# Side-chain replacements in a nanobody against a Kyrpidia phosphodiesterase

The target is RNA 2',3'-cyclic phosphodiesterase from Kyrpidia.

Target sequence: MGRYFWGIGVPEEIGLRMEEWIADRGGQIPVKRWYRSVQFHVTLLFFGDLIDANLEEAHRAAEEAAEATASFVLTSDGVGAFSRSRVVWLGLKASPPLFALRRRLWEVAVSLNAADNDRPTYRPHITLGRLSRPWDPTQVDPENLRLLKGLQFPVDRFHLYESRLSPAGPEYRIVRSFMFLGEKTEG

Starting nanobody, numbered sequentially along the chain: EVQLVESGGGLVQAGGFLRLSCELRGSTSSNYIDAWFRQAPGKEREFVAGMTSSGSTFEFVKGRFTISRDNAKSTVYLQMSSLKPEDTAIYFCARADYGDGGGPDYEIDYWGRGTQVTVSS

Predicted structure:
Amino acid sequence: MGRYFWGIGVPEEIGLRMEEWIADRGGQIPVKRWYRSVQFHVTLLFFGDLIDANLEEAHRAAEEAAEATASFVLTSDGVGAFSRSRVVWLGLKASPPLFALRRRLWEVAVSLNAADNDRPTYRPHITLGRLSRPWDPTQVDPENLRLLKGLQFPVDRFHLYESRLSPAGPEYRIVRSFMFLGEKTEG
Amino acid sequence: EVQLVESGGGLVQAGGFLRLSCELRGSTSSNYIDAWFRQAPGKEREFVAGMTSSGSTFEFVKGRFTISRDNAKSTVYLQMSSLKPEDTAIYFCARADYGDGGGPDYEIDYWGRGTQVTVSS
Repeated sequence: MGRYFWGIGVPEEIGLRMEEWIADRGGQIPVKRWYRSVQFHVTLLFFGDLIDANLEEAHRAAEEAAEATASFVLTSDGVGAFSRSRVVWLGLKASPPLFALRRRLWEVAVSLNAADNDRPTYRPHITLGRLSRPWDPTQVDPENLRLLKGLQFPVDRFHLYESRLSPAGPEYRIVRSFMFLGEKTEG
Repeated sequence: EVQLVESGGGLVQAGGFLRLSCELRGSTSSNYIDAWFRQAPGKEREFVAGMTSSGSTFEFVKGRFTISRDNAKSTVYLQMSSLKPEDTAIYFCARADYGDGGGPDYEIDYWGRGTQVTVSS
């Protein structure tokens, strides 16, 4: 009954560093509500609603994708914002294995007629919170926006999440996890 | 400027029914979730039901409460049946706006002022 997405969790220690930055530097950004460590994630693909028949096939296909994926590391980039959606985010440096995983998962969602609520263009990021009003990142000291750059995120799995509304913001529940089992290759 | 105005609350006996209304005044994006929340005395506000802009529904009170929407009137309804004293609360209409692209990063952007529902035993 919730809204579903495939995503990568942020390790607790990295999430706590992000919370420290929010506490120390977040006051100059007009954020309605900052997310907490338990909410941080990298969205791979947003489904919206999934029916039970698609859920089982989505699980099977996700497991196949994970079996073909070798573990990799993500590296954070600076803090930025999407003006139209009023999202403040932590960027991610380009990651060929992340985009390859997203592309495989995109093809699965298309084959299930479950891609309508996402876009083929992928802009990986970690949402930090929602803005209370439009905000221009150039209006703050750029040194503050760069303090979270270079955090390393080991990735050895992804999850199916359910997103639920609450008065305190979105709640995310892991429905199933998919372990990476792929063989690292020299490229 | 967006305003949500609830109506239809009142006193009802256990086993009865009510229909709450929430009129949206103003304009928002085309991607949103309309929701009902409730808050009983001394408790935290909790989700009751929601409906996406495409018509998909989410219900906490399975089988007794139904959310619906009349787009021509910009109005969202909560049909409440088989009411119990534990349903006594202030009921709030809410809208979450996801803007462009959708995704899981939405939260409530607009709240109504609430309407009281009291269910006597």

All structures and outcomes here are computed rather than measured, with each change judged from a predicted interface.

## Round 1: D100G and D109L

What happens when the binder gives up two CDR3 aspartates?

Result: The pair is predicted to be tolerated, and the starting design remains the parent, the best so far on which each round builds. D100 forms a salt bridge with target R84, and D109 with target K32 and R130. G100 only grazes target S85, and L109 only grazes K32. These charge pairs appear dispensable, although new packing by binder F37 and Y106 may compensate.

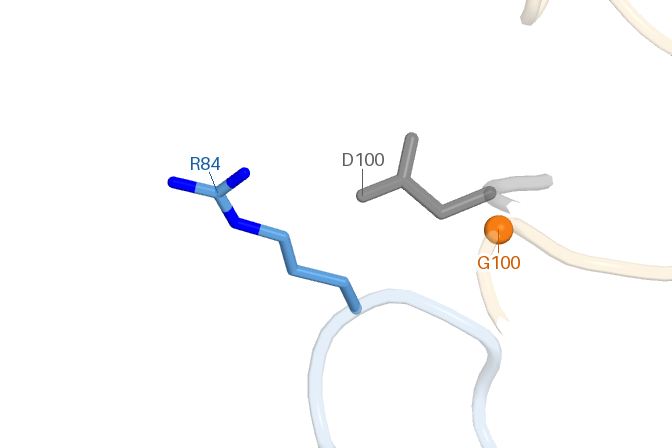
D100G beside target R84, with the old side chain in gray, the new in orange and target residues in blue. These views use one predicted model apiece and draw its polar contacts as dashes; the text goes by what most predictions agree on, which may be fewer bonds.

## Round 2: T52V and D109S

Does valine in CDR2, paired with serine in CDR3, make a difference?

Result: Predicted binding is about the same, and the parent stays. Swapping threonine's hydroxyl for a methyl turns a glancing contact with target R3 into packing. S109 loses the aspartate's salt bridges, and binder I108 loses its packing on target L165. Gains and losses may cancel, or all may be minor.

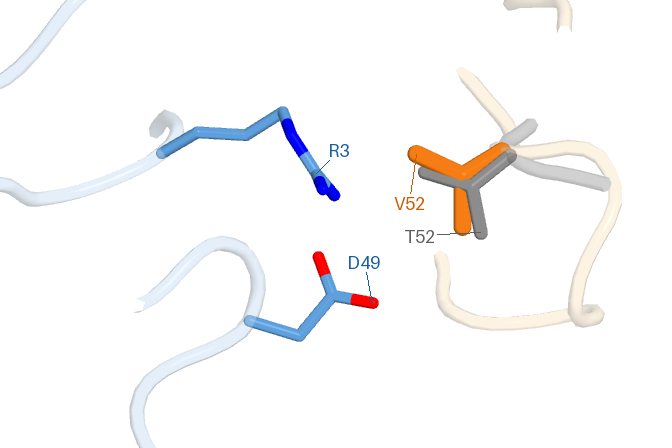
T52V with target R3 and D49.

## Round 3: I33Y and D105N

How does the binder fare with tyrosine in CDR1 and an amide replacing a CDR3 acid?

Result: It ranks far lower, and both replacements are dropped. In the parent, I33 rests against target R3 and L165, while D105 hydrogen-bonds to target T127 and makes a backbone hydrogen bond with Y35. The variant has no reliable predicted placement. Tyrosine may be too bulky, or the site may need aspartate's charge; this pair cannot tell us which.

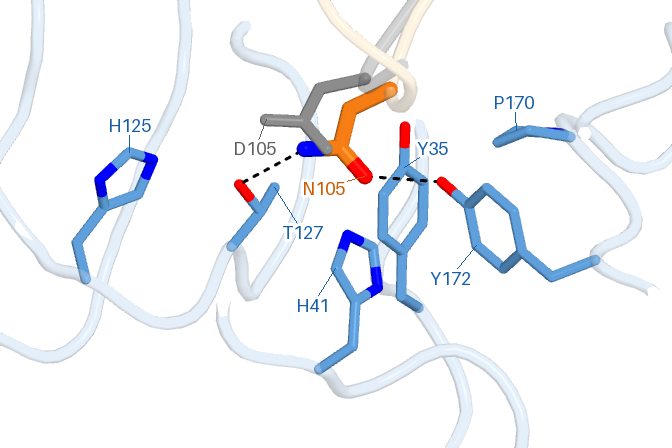
D105N amid target Y35, H41, H125, T127, P170 and Y172.

## Round 4: P104L and E107Q

Can CDR3 trade a proline for leucine and a glutamate for glutamine?

Result: The pair is predicted to weaken binding and is discarded. P104 lies against target F5 and F46, its backbone hydrogen-bonded to Y172, and E107 forms a salt bridge with target R33. The new complex is too uncertain to read. Leucine keeps the hydrophobicity but lacks the ring that restrains the backbone, while glutamine removes a charge, and either could matter.

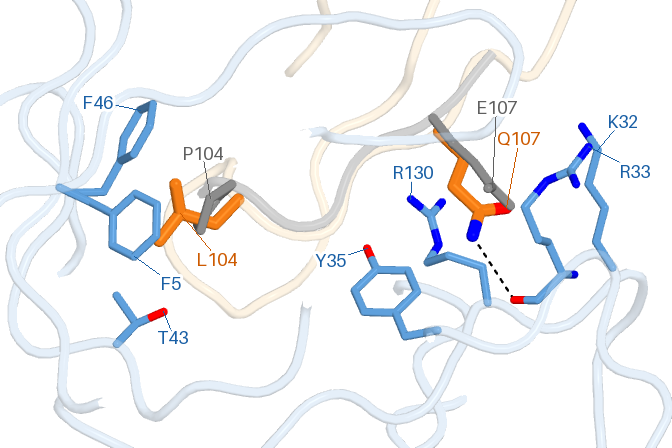
P104L and E107Q with target residues including F5, R33, F46 and R130.

## Round 5: F58Y and G103V

What follows from adding a hydroxyl in CDR2 and a branched side chain in CDR3?

Result: Predicted binding is much weaker, so the parent is kept. F58 packs against target G2 and R3, and G103 just brushes target F46. With no trustworthy model of the variant, the cause is open: the hydroxyl may not fit, or valine may forbid a backbone turn that glycine allows.

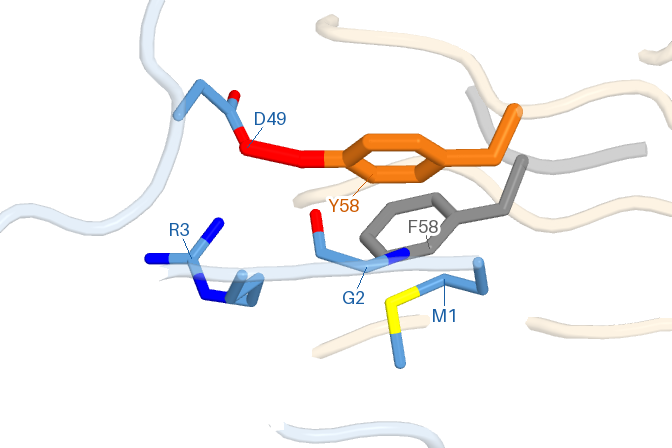
F58Y near target M1, G2, R3 and D49.

## Round 6: E107N and I108Q

Will CDR3 accept two neighboring amides?

Result: The variant ranks level with the parent and is not adopted. N107 exchanges the salt bridge to target R33 for a hydrogen bond to R130. Q108 gives up isoleucine's packing on target L165 and its backbone hydrogen bond with K32. The binder shifts, bringing its F37 and A96 against L165, which may offset the losses. A charge at 107 is apparently not essential.

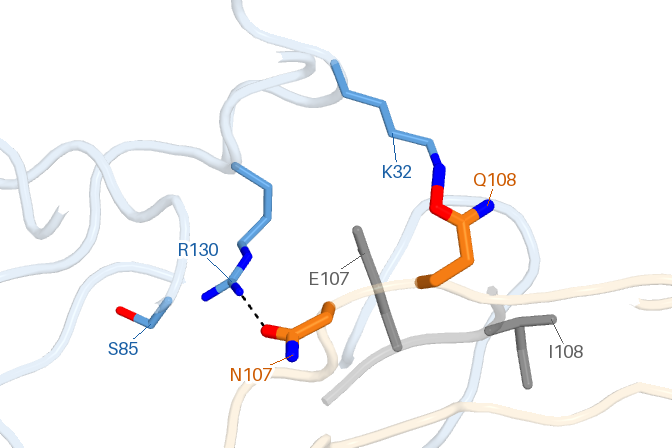
E107N and I108Q with target K32, S85 and R130, the old binder superimposed on the new pose.

## Round 7: S56A, G101S and Y106F

What if CDR2 loses a hydroxyl while CDR3 gains one and loses another?

Result: Predicted binding holds steady, leaving the parent in place. A56 cannot make serine's hydrogen bond to target D49, and S101 only skims target S85. F106 keeps tyrosine's packing on target R3 and L165 and adds F46 and S163. Neither lost hydroxyl seems necessary, and the wider packing brings no net benefit.

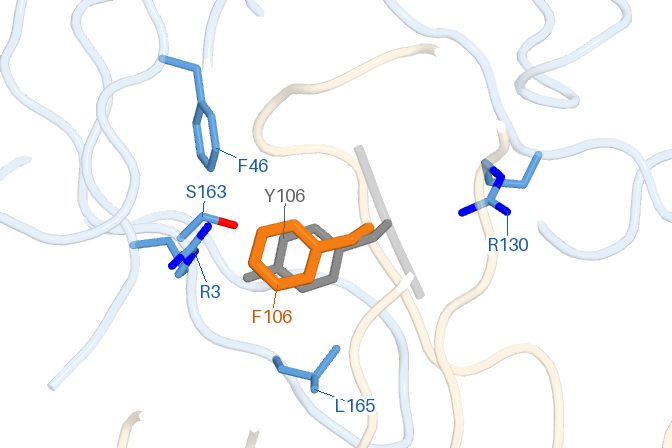
Y106F among target R3, F46, R130, S163 and L165.

## Round 8: F58L, G103S and P104I

How do leucine in CDR2 and a serine–isoleucine pair in CDR3 compare with the parent?

Result: They underperform badly in silico and are set aside. No dependable pose emerges to show what becomes of F58's packing on target G2 and R3, or P104's on F5 and F46. All three positions have featured in earlier setbacks, always alongside another replacement. Losing both glycine's freedom and proline's rigidity could plausibly reshape the loop.

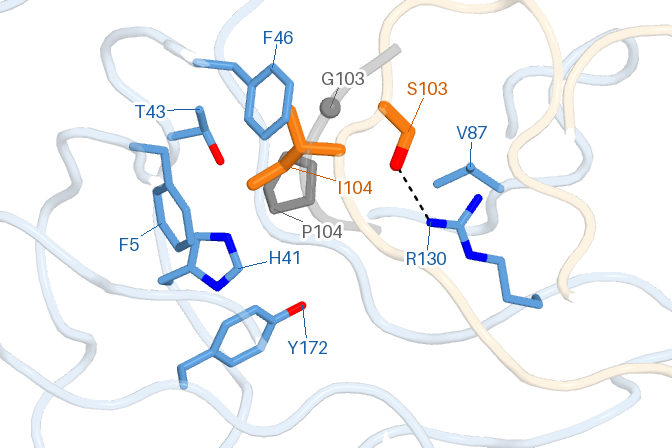
P104I and G103S with target residues including F5, T43, F46 and Y172.

## Round 9: G101L and Y106M

Do two aliphatic side chains suit CDR3?

Result: They are predicted to be tolerated, without displacing the parent. G101 has no consistent target contact, and L101 reaches target F82 and S85 only lightly. M106 still packs on target R3, with S163 taking the place of L165. Position 106 does not appear to need an aromatic ring.

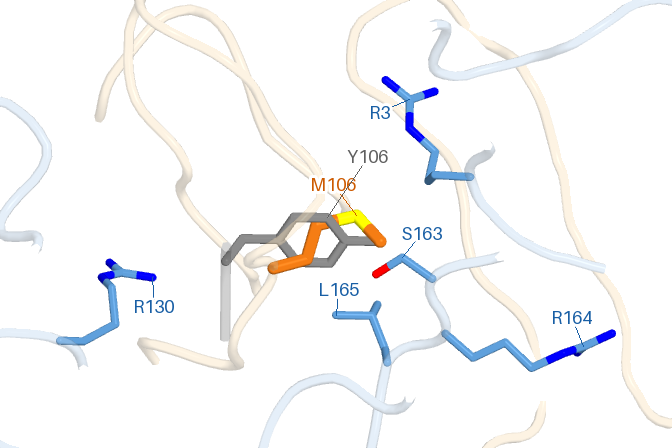
Y106M with target R3, R130, S163, R164 and L165.

## Round 10: D100S and Y106S

What happens when a CDR3 acid and aromatic both become serine?

Result: The ranking is essentially unchanged, and so is the parent. S100 loses the salt bridge to target R84. S106 is too short to reproduce tyrosine's packing on target R3 and L165, leaving only faint contacts. The inference is that neither original side chain carries much of the interface.

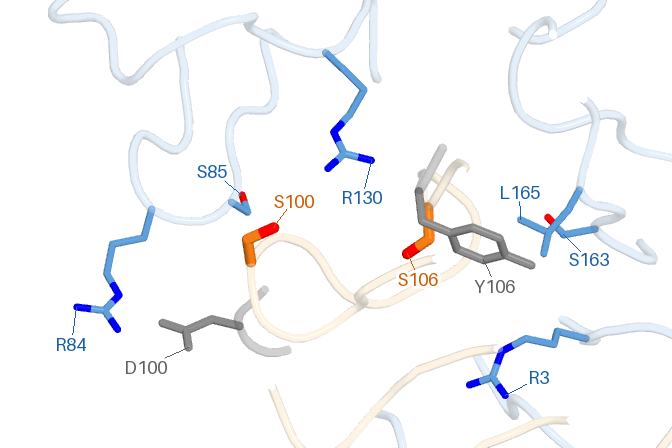
Y106S and D100S with target residues including R3, R84 and L165.

## Round 11: P104R and Y106W

Is there room in CDR3 for arginine and tryptophan?

Result: The pair is predicted to be severely damaging and is rejected. The variant cannot be placed with confidence. Arginine puts a long, charged chain where proline meets the nonpolar rings of target F5 and F46, a likely mismatch. Position 106 has accepted smaller residues, but tryptophan's bulk could also contribute.

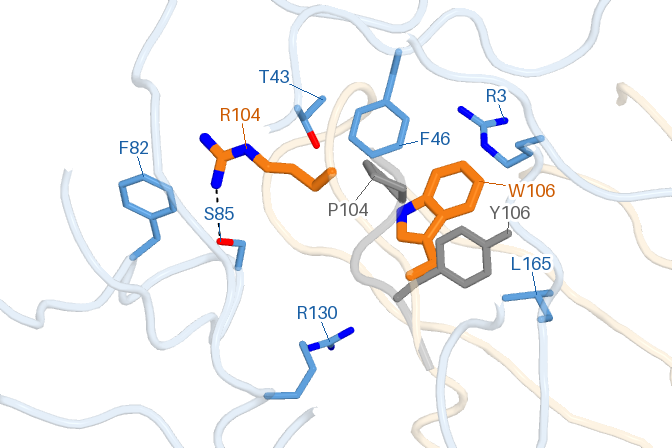
Y106W and P104R with target residues including R3, F46, R130 and L165.

## Round 12: S56R and E59I

What comes of making CDR2 more positive?

Result: Predicted binding is neither stronger nor weaker, and the parent stands. R56 replaces serine's hydrogen bond to target D49 with a salt bridge and packing. Position 59 has no persistent target contact either way. Since alanine at 56 was also tolerated, the contact with D49 seems to count for little.

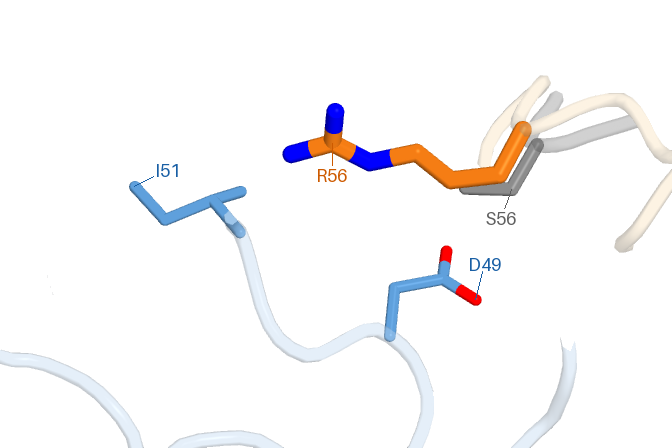
S56R beside target D49 and I51.

## Round 13: G102S and E107D

How does CDR3 respond to a new serine and a shorter acid?

Result: The variant outperforms the parent in silico and takes its place. S102 lightly touches target N117 and D118, where glycine had no regular contact. D107 retains the salt bridge to target R33 and packs on R33 and P170 rather than R130. Binder D105's hydrogen bond with target Y35 switches from backbone to side chain. The shorter acid may seat the loop more snugly, though the two effects cannot be separated.

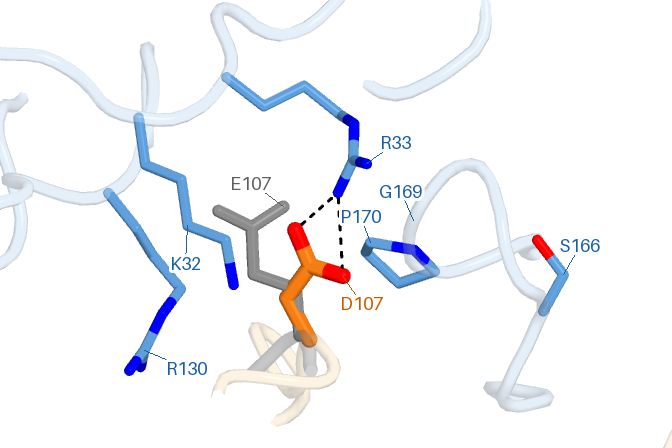
E107D with target K32, R33, R130, S166, G169 and P170.

## Round 14: E59D, Y98G and D109M

With S102 and D107 in place, what do a shorter CDR2 acid and a CDR3 glycine and methionine do?

Result: Together they are predicted to strengthen binding, and all three enter the parent. D59 stays clear of the target, and G98 sheds what had become only marginal contacts. M109 trades salt bridges with target K32, R86 and R130 for packing on K32 and R130 and a backbone hydrogen bond with K32. Elsewhere, binder D97 gains a salt bridge to R130 and A96 packs on target L165, while D100 lets go of R84.

Methionine may suit the long hydrocarbon stems of lysine and arginine, and glycine may let the loop resettle. Neither is tested alone.

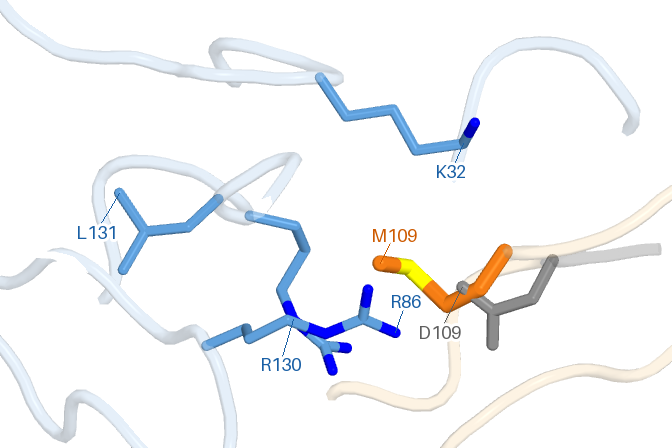
D109M with target K32, R86, R130 and L131.

## Round 15: S29F and Y106M

What is the effect of phenylalanine in CDR1 together with methionine at CDR3 position 106?

Result: Predicted binding is stronger, and this becomes the parent. S29 had no stable target contact, but F29 packs against target S85 and R86, and binder G99 gains a backbone-to-backbone hydrogen bond with R86. M106 gives up tyrosine's packing on target F46 and keeps only light contacts. An aromatic ring is a good partner for arginine, and Y106M was part of a neutral pair in round 9, so F29 is the likelier contributor. That remains an inference, because the parent and accompanying replacement differ.

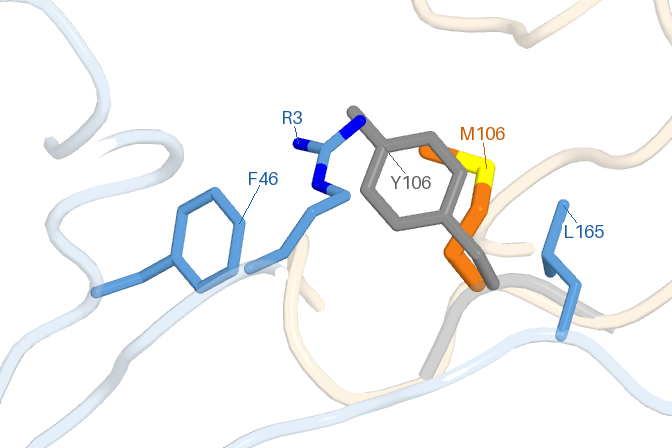
Y106M near target R3, F46 and L165.

## Round 16: G99E, P104T and D107G

Can CDR3 take an acid at 99, threonine at 104 and glycine at 107?

Result: The variant ranks much lower, and none of the three is kept. In the parent, G99 bonds to target R86 through its backbone, and P104 packs on target F5, T43 and F46. D107 forms a salt bridge with target R33 and a hydrogen bond with Y35. The variant's pose is unresolved, so any of the changes could be responsible, though losing P104 again coincides with a drop.

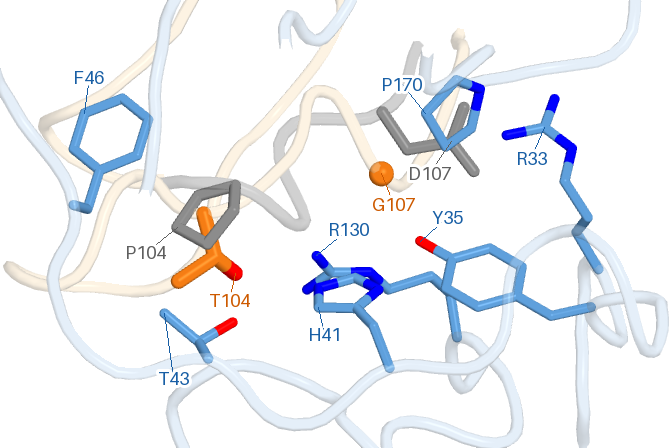
P104T and D107G with target residues including R33, Y35, T43 and F46.

## The best design

The round 15 design ranks far higher than the start, with a confidently predicted interface. It carries S29F, E59D, Y98G, G102S, Y106M, E107D and D109M.

Its sequence: EVQLVESGGGLVQAGGFLRLSCELRGSTFSNYIDAWFRQAPGKEREFVAGMTSSGSTFDFVKGRFTISRDNAKSTVYLQMSSLKPEDTAIYFCARADGGDGSGPDMDIMYWGRGTQVTVSS

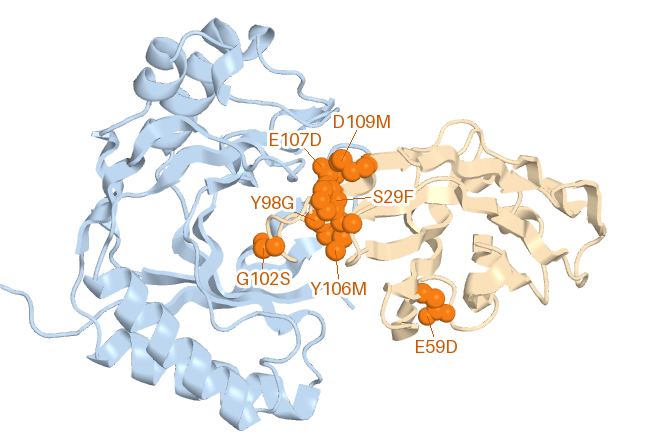
The whole final complex, with the target in pale blue, the binder in pale orange and side chains that differ from the start as orange spheres.

## What this target wants

The predictions favor a binder whose CDR3 sets P104 against target F5, T43 and F46, with D105 hydrogen-bonded to T127. They also favor nonpolar cover for target L165 and P167, supplied by binder I33, A96 and I108 and by framework F37 and W111, with R45 also lying against P167.

The target's basic residues take both acids and hydrophobic partners. The preferred combination has aspartates at binder 97 and 107 for target R130 and R33, methionine at 109 along R130, and phenylalanine at 29 against S85 and R86. Binder positions 56, 100 and 101 look permissive, as does 106 for the residues tried that are smaller than tyrosine. Salt bridges to target D49 or R84 show no clear predicted benefit.

Above all, the predictions argue against replacing P104: leucine, isoleucine, arginine and threonine all appear in lower-ranked designs. They also advise caution with changes to F58 and G103, and with I33Y and D105N. Each of these was tried only in combination, so the warnings apply most firmly to the combinations themselves.